# Fitting a nanobody to a polar face of YffB

How does a binder grip a surface whose acids, amides and hydroxyls are already well served by water? This largely helical site on YffB, a protein from Gammaproteobacteria, poses that problem: buried polar groups need new partners, and nonpolar patches need a close fit.

Target sequence: MTTTLYGIKNCDTVKKARKWLEENTIDYTFHDFRVDGINADMITGWLQQQPVEKLVNKRSTTWKQLSDDDKNNLSDTSAISLCVAHETLVKRPVLDHNGDIHLGFKAADYTAIFGK

Starting nanobody: EVQLLESGGGEVQPGGSLRLSCAASGFPLSQYLMSWYRQAPGKQREWVSTIDRSGGTLYAESVKGRFTISRDNAKNTLYLQMSSLRAEDTAVYYCAKGGNYDSTGGSSKPSWGQGTLVTVKP

Here is the predicted structure of the unmutated complex.
Amino acid sequence: MTTTLYGIKNCDTVKKARKWLEENTIDYTFHDFRVDGINADMITGWLQQQPVEKLVNKRSTTWKQLSDDDKNNLSDTSAISLCVAHETLVKRPVLDHNGDIHLGFKAADYTAIFGK
Amino acid sequence: EVQLLESGGGEVQPGGSLRLSCAASGFPLSQYLMSWYRQAPGKQREWVSTIDRSGGTLYAESVKGRFTISRDNAKNTLYLQMSSLRAEDTAVYYCAKGGNYDSTGGSSKPSWGQGTLVTVKP
């Protein structure tokens, strides 16, 4: 059994997810995009289970600053390239629990995932 | 039933070329993210290349410029054209189908083929 939480350390939803995991005594590894890296292999793997529309954070400042061409022509492969170049585009946190990919954090969702 | 059948592997000399095929059945492969992965002995499976529904492609840095992913929608077949092969390309190559993209919130896991062995002789 393996649990990895991906994100950016200072992101509010990531901090809430980490607090929930720790309070519920879940063993997990934290992967910080800004320390441990982000690459196309990771994003491609997540897109095998999650649609690009959920993975790309269109509410982010980074999204709003993208060109109209990038916004209007978003595809799976262009999303991979954009997320590698701009880690804040990734919907955070990403939870990999035994190979199952979950996006974002809600306590009720984590309660169901971990059987708490 | 989703099936992925890889073929085209074999032995080749360094600098040689091979074309791998992945015959898909049970789904129209043009509607999914399709990828090649490989696994060398004693190593973890690693991503090689991806083609998306719009025909966009990406490659791992280790194969960029040497490998080309493509598909034939009429034959429902994914391809990997490999050239300038090196000893480090020796691996079992796997075809992968991305999961379903539905709006109900359910995600499905990727589907994998059985693999085809590529051996680049020293």

All structures and binding outcomes here are computed, not measured. Numbering is sequential along each chain rather than by antibody convention. Each design modifies the working design, the best so far.

## 1. D52M/Y101R

Q: Binder D52, in CDR2, hydrogen-bonds to target S75, T77 and the D76 backbone. Binder Y101, in CDR3, bonds to the target's L47 backbone and rests against Q50 and P51. Should we expect D52M/Y101R to improve the binder?

A: No, expect a steep decline. No reliable binding arrangement emerges. Losing hydrogen bonds and aromatic packing is a plausible cause, but neither substitution can be blamed alone.

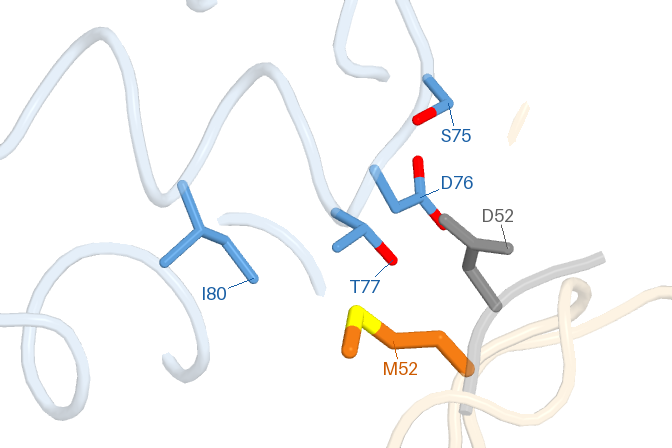
D52M beside target S75, D76, T77 and I80, with the old side chain gray, the new orange and target residues blue. Only one of the repeated predictions is pictured each time, with dashes for its possible hydrogen bonds; the discussion ignores those that don't recur across predictions.

## 2. G98P

Q: G98, in the binder's CDR3, only grazes target Q48. Would G98P give us a better binder?

A: Yes, a better one is predicted, and it becomes the working design. The binder shifts, with P98 against target T44 and its backbone hydrogen-bonded to Q48. Binder Y32 and L33 gain contacts, while W47 and D52 lose some. Proline may help by stiffening the loop's base.

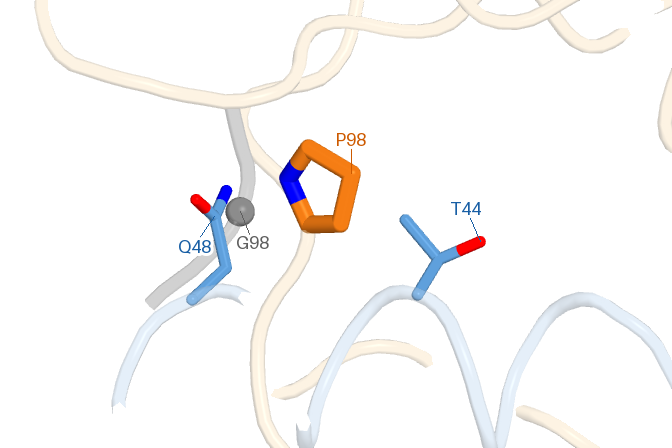
G98P with target T44 and Q48.

## 3. L58S

Q: Binder L58, in CDR2, lies against target T77 and I80. Would L58S tighten or loosen the grip?

A: Loosen it, in the model. Serine keeps the T77 contact but no longer reaches I80. New hydrogen bonds from CDR3 apparently cannot repay the lost nonpolar packing.

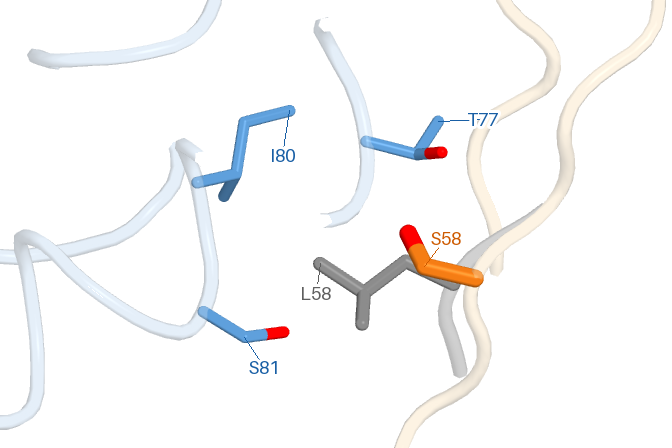
L58S with target T77, I80 and S81.

## 4. L33F/S103G

Q: Binder L33, in CDR1, contacts target T44, L47, Q48 and D76, and its backbone bonds to Q48. CDR3's S103 has no steady partner. Does L33F/S103G bind better or worse?

A: Better, by prediction, and both substitutions carry forward. F33 covers target L47, Q48 and D76 in a shifted pose, where framework Y37 hydrogen-bonds to target Q48 and framework W47 engages target D41. Binder G103 merely brushes target K54. The ring may fill its patch better, though this design cannot separate the substitutions.

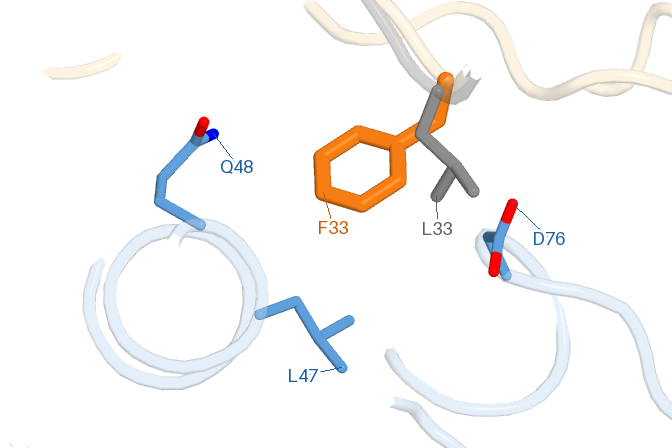
L33F with target L47, Q48 and D76.

## 5. S108P

Q: Binder S108, in CDR3, lightly touches target Q48 and Q49. Should we expect a gain from S108P?

A: No, expect a large decline. The binder docks differently, with P108 against target D41 and M42. Proline probably restricts the backbone unfavorably here.

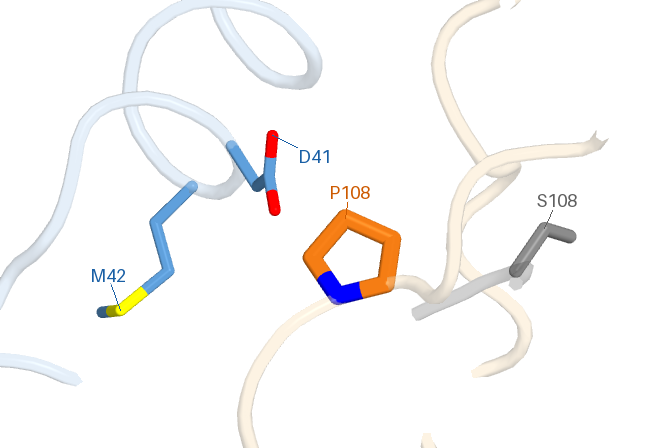
S108P with target D41 and M42.

## 6. Q31S/S108P

Q: Binder Q31, in CDR1, makes no lasting contact, and binder S108 skims target Q48 and Q49. Would ordering Q31S/S108P get us a better binder?

A: No, a worse one is predicted. S31 grazes target Q48, and P108 again meets target D41 and M42 in a different pose. Given its effect alone, proline is the likelier cause.

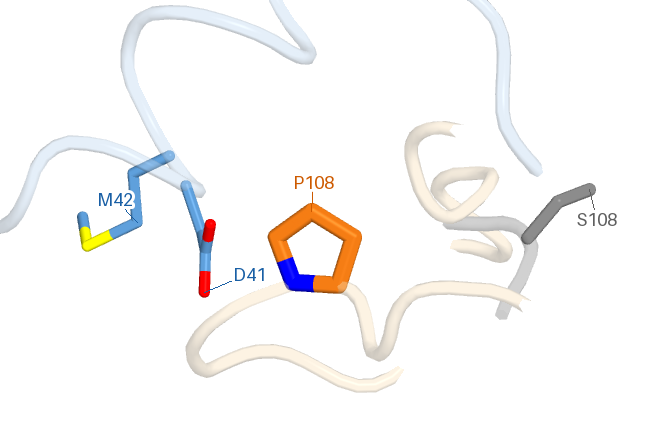
S108P in the Q31S/S108P design, with target D41 and M42.

## 7. T104S/S108P

Q: In the binder's CDR3, T104 just reaches target K54, while S108 borders target Q48 and Q49. Would T104S/S108P tighten or loosen the grip?

A: Expect it to loosen. S104 brushes target T2, T4 and D96, and P108 sits on target D41 and M42. The binder is reoriented in every design containing S108P, which implicates the proline.

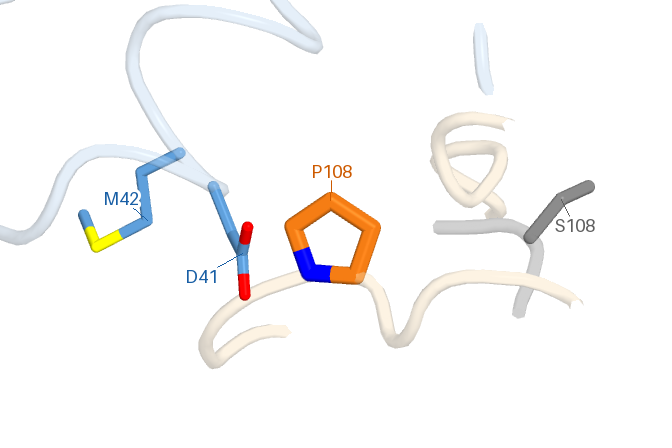
S108P in the T104S/S108P design, with target D41 and M42.

## 8. F33Y/L58K

Q: Binder F33 covers target L47, Q48 and D76, and binder L58 covers target T77 and I80. Does F33Y/L58K bind better or worse?

A: Far worse, by prediction, with no dependable placement on the target. Both substitutions add polar groups to nonpolar side chains. Burying them may be costly, but their separate effects are unknown.

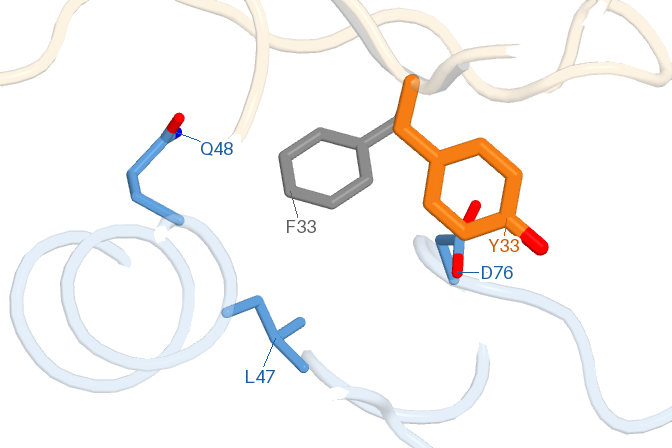
F33Y overlaid on the earlier pose, with target L47, Q48 and D76.

## 9. S107I

Q: Binder S107, in CDR3, touches and hydrogen-bonds to target Q49. If we introduce S107I, should the binder improve?

A: No, expect no meaningful change, so serine stays. Isoleucine lies against target Q49, D100, I101 and H102. The added packing perhaps just offsets the lost hydrogen bond.

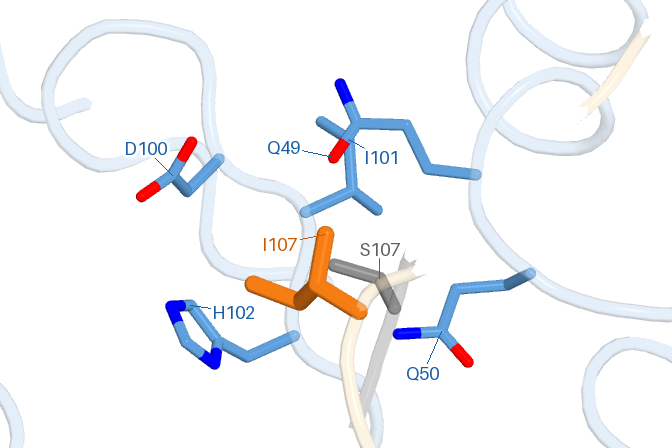
S107I with target Q49, Q50, D100, I101 and H102.

## 10. R53M

Q: Binder R53, in CDR2, forms a salt bridge with target D76. Would R53M give us a better binder?

A: Yes, the prediction improves, and R53M joins the working design. Methionine scarcely touches target D76, but binder D52 gains a hydrogen bond to that residue's backbone. Salt bridges compete with water, and removing this one may let the loop settle more favorably.

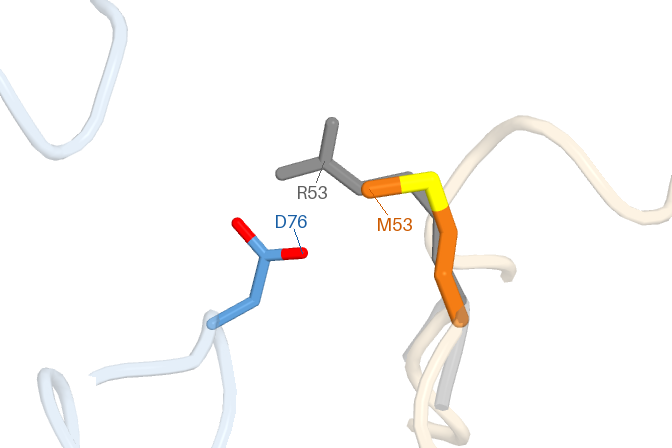
R53M with target D76.

## 11. D52Q

Q: Binder D52 hydrogen-bonds along target S75 to T77, although it sits near D76, another acid. Would D52Q tighten or loosen the grip?

A: Loosen it greatly, in the model. The binder moves, with Q52 bonding to target Q49 and the I101 backbone and resting on D100. Aspartate's short reach and hydrogen-bond geometry seem to outweigh any charge repulsion.

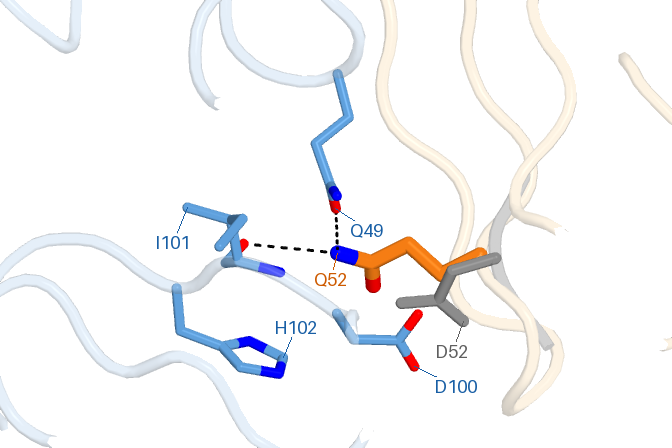
D52Q with target Q49, D100, I101 and H102.

## 12. S35N

Q: Binder S35, in CDR1, makes faint contact with target T44 and Q48. Does S35N bind better or worse?

A: Worse; predicted binding drops. Asparagine touches the same residues just as lightly, while binder Y37 loses its hydrogen bond to target Q48. The larger side chain may disturb that pairing.

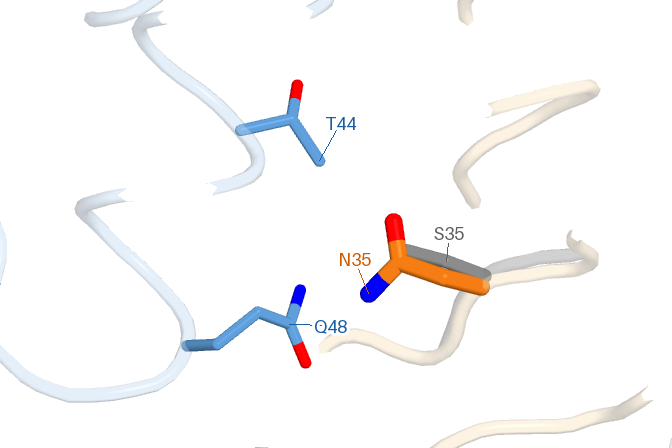
S35N with target T44 and Q48.

## 13. S35P

Q: With binder S35 still at the fringe of target T44 and Q48, should we expect S35P to help?

A: No, expect a decline. Direct contact remains faint, and binder Y37 again loses its bond to target Q48. Serine seems to matter by supporting its neighbor.

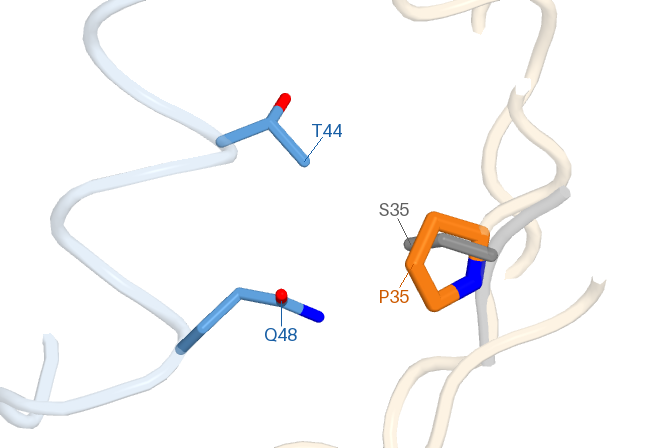
S35P with target T44 and Q48.

## 14. S54R

Q: Binder S54, in CDR2, skims target S75. Would ordering S54R get us a better binder?

A: No, an equivalent one is predicted, and serine stays. Arginine hydrogen-bonds to the target's N73 backbone, but restraining such a flexible side chain may cancel the benefit.

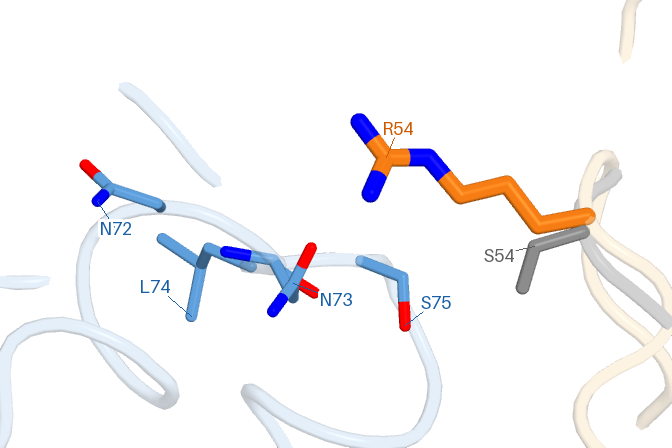
S54R with target N72, N73, L74 and S75.

## 15. T57H/P110L

Q: Binder T57, in CDR2, grazes target T77, and CDR3's P110 rests on target Q48. Would T57H/P110L tighten or loosen the grip?

A: The modelled grip loosens. Both new residues keep the same partners, so the contacts do not explain the decline or identify the responsible substitution.

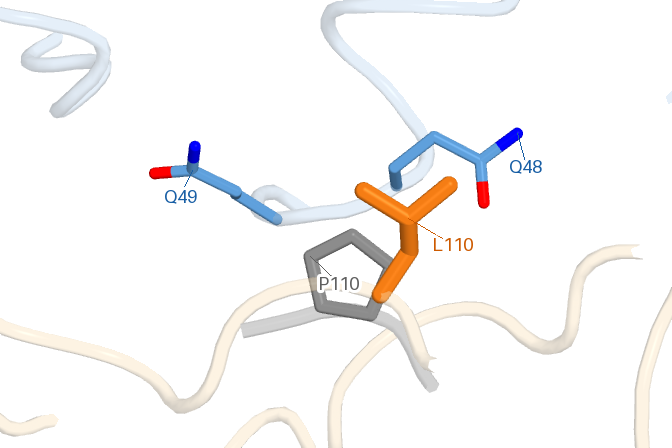
P110L with target Q48 and Q49.

## 16. G103S

Q: Binder G103 has no steady target contact in the working design. Does G103S, restoring the original residue, bind better or worse?

A: Neither; predicted binding is about the same, and glycine stays. Serine finds no lasting partner either, suggesting that L33F supplies the gain in design 4.

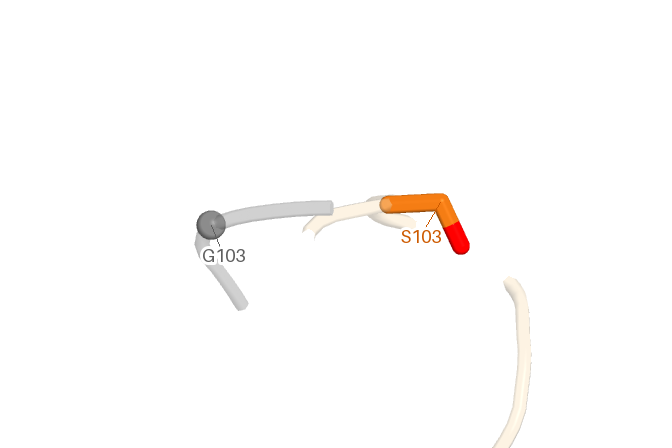
G103S, with no target residue close enough to draw.

## What this target wants

The best design carries L33F/R53M/G98P/S103G and is predicted to bind far better than the start, with a confidently modelled interface.

Final sequence: EVQLLESGGGEVQPGGSLRLSCAASGFPLSQYFMSWYRQAPGKQREWVSTIDMSGGTLYAESVKGRFTISRDNAKNTLYLQMSSLRAEDTAVYYCAKPGNYDGTGGSSKPSWGQGTLVTVKP

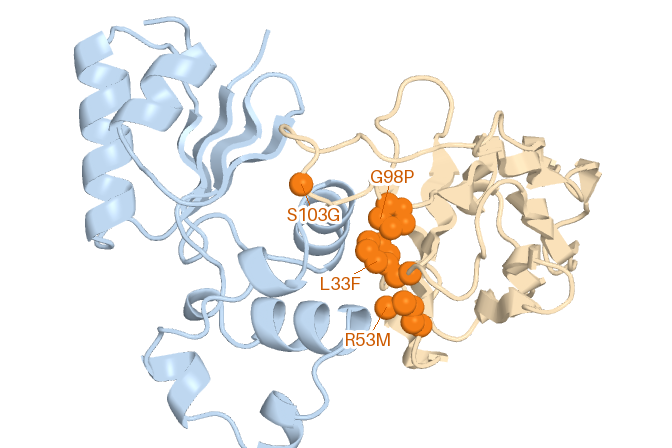
The final complex, with the target pale blue, the binder pale orange and side chains that differ from the start as orange spheres.

The predictions favor surrounding target Q48. Binder F33, P98 and P110 supply nonpolar rings, while Y37 and the G99 backbone supply hydrogen bonds, with the small S35 apparently supporting Y37.

Around target T77, they favor a short hydrogen-bond acceptor, aspartate, at binder position 52, methionine over arginine at 53, and a nonpolar leucine at 58 that reaches target I80. Binder W47 on target A40, D41 and T44, binder Y101 along target Q49 to P51, and binder K109 paired with target D100 complete the interface, though none is tested alone.

The predictions argue against proline at binder position 108, glutamine at 52, serine at 58, asparagine or proline at 35, and polar groups at 33 and 58 together. Extra contacts from positions 54 and 107 bring no expected gain.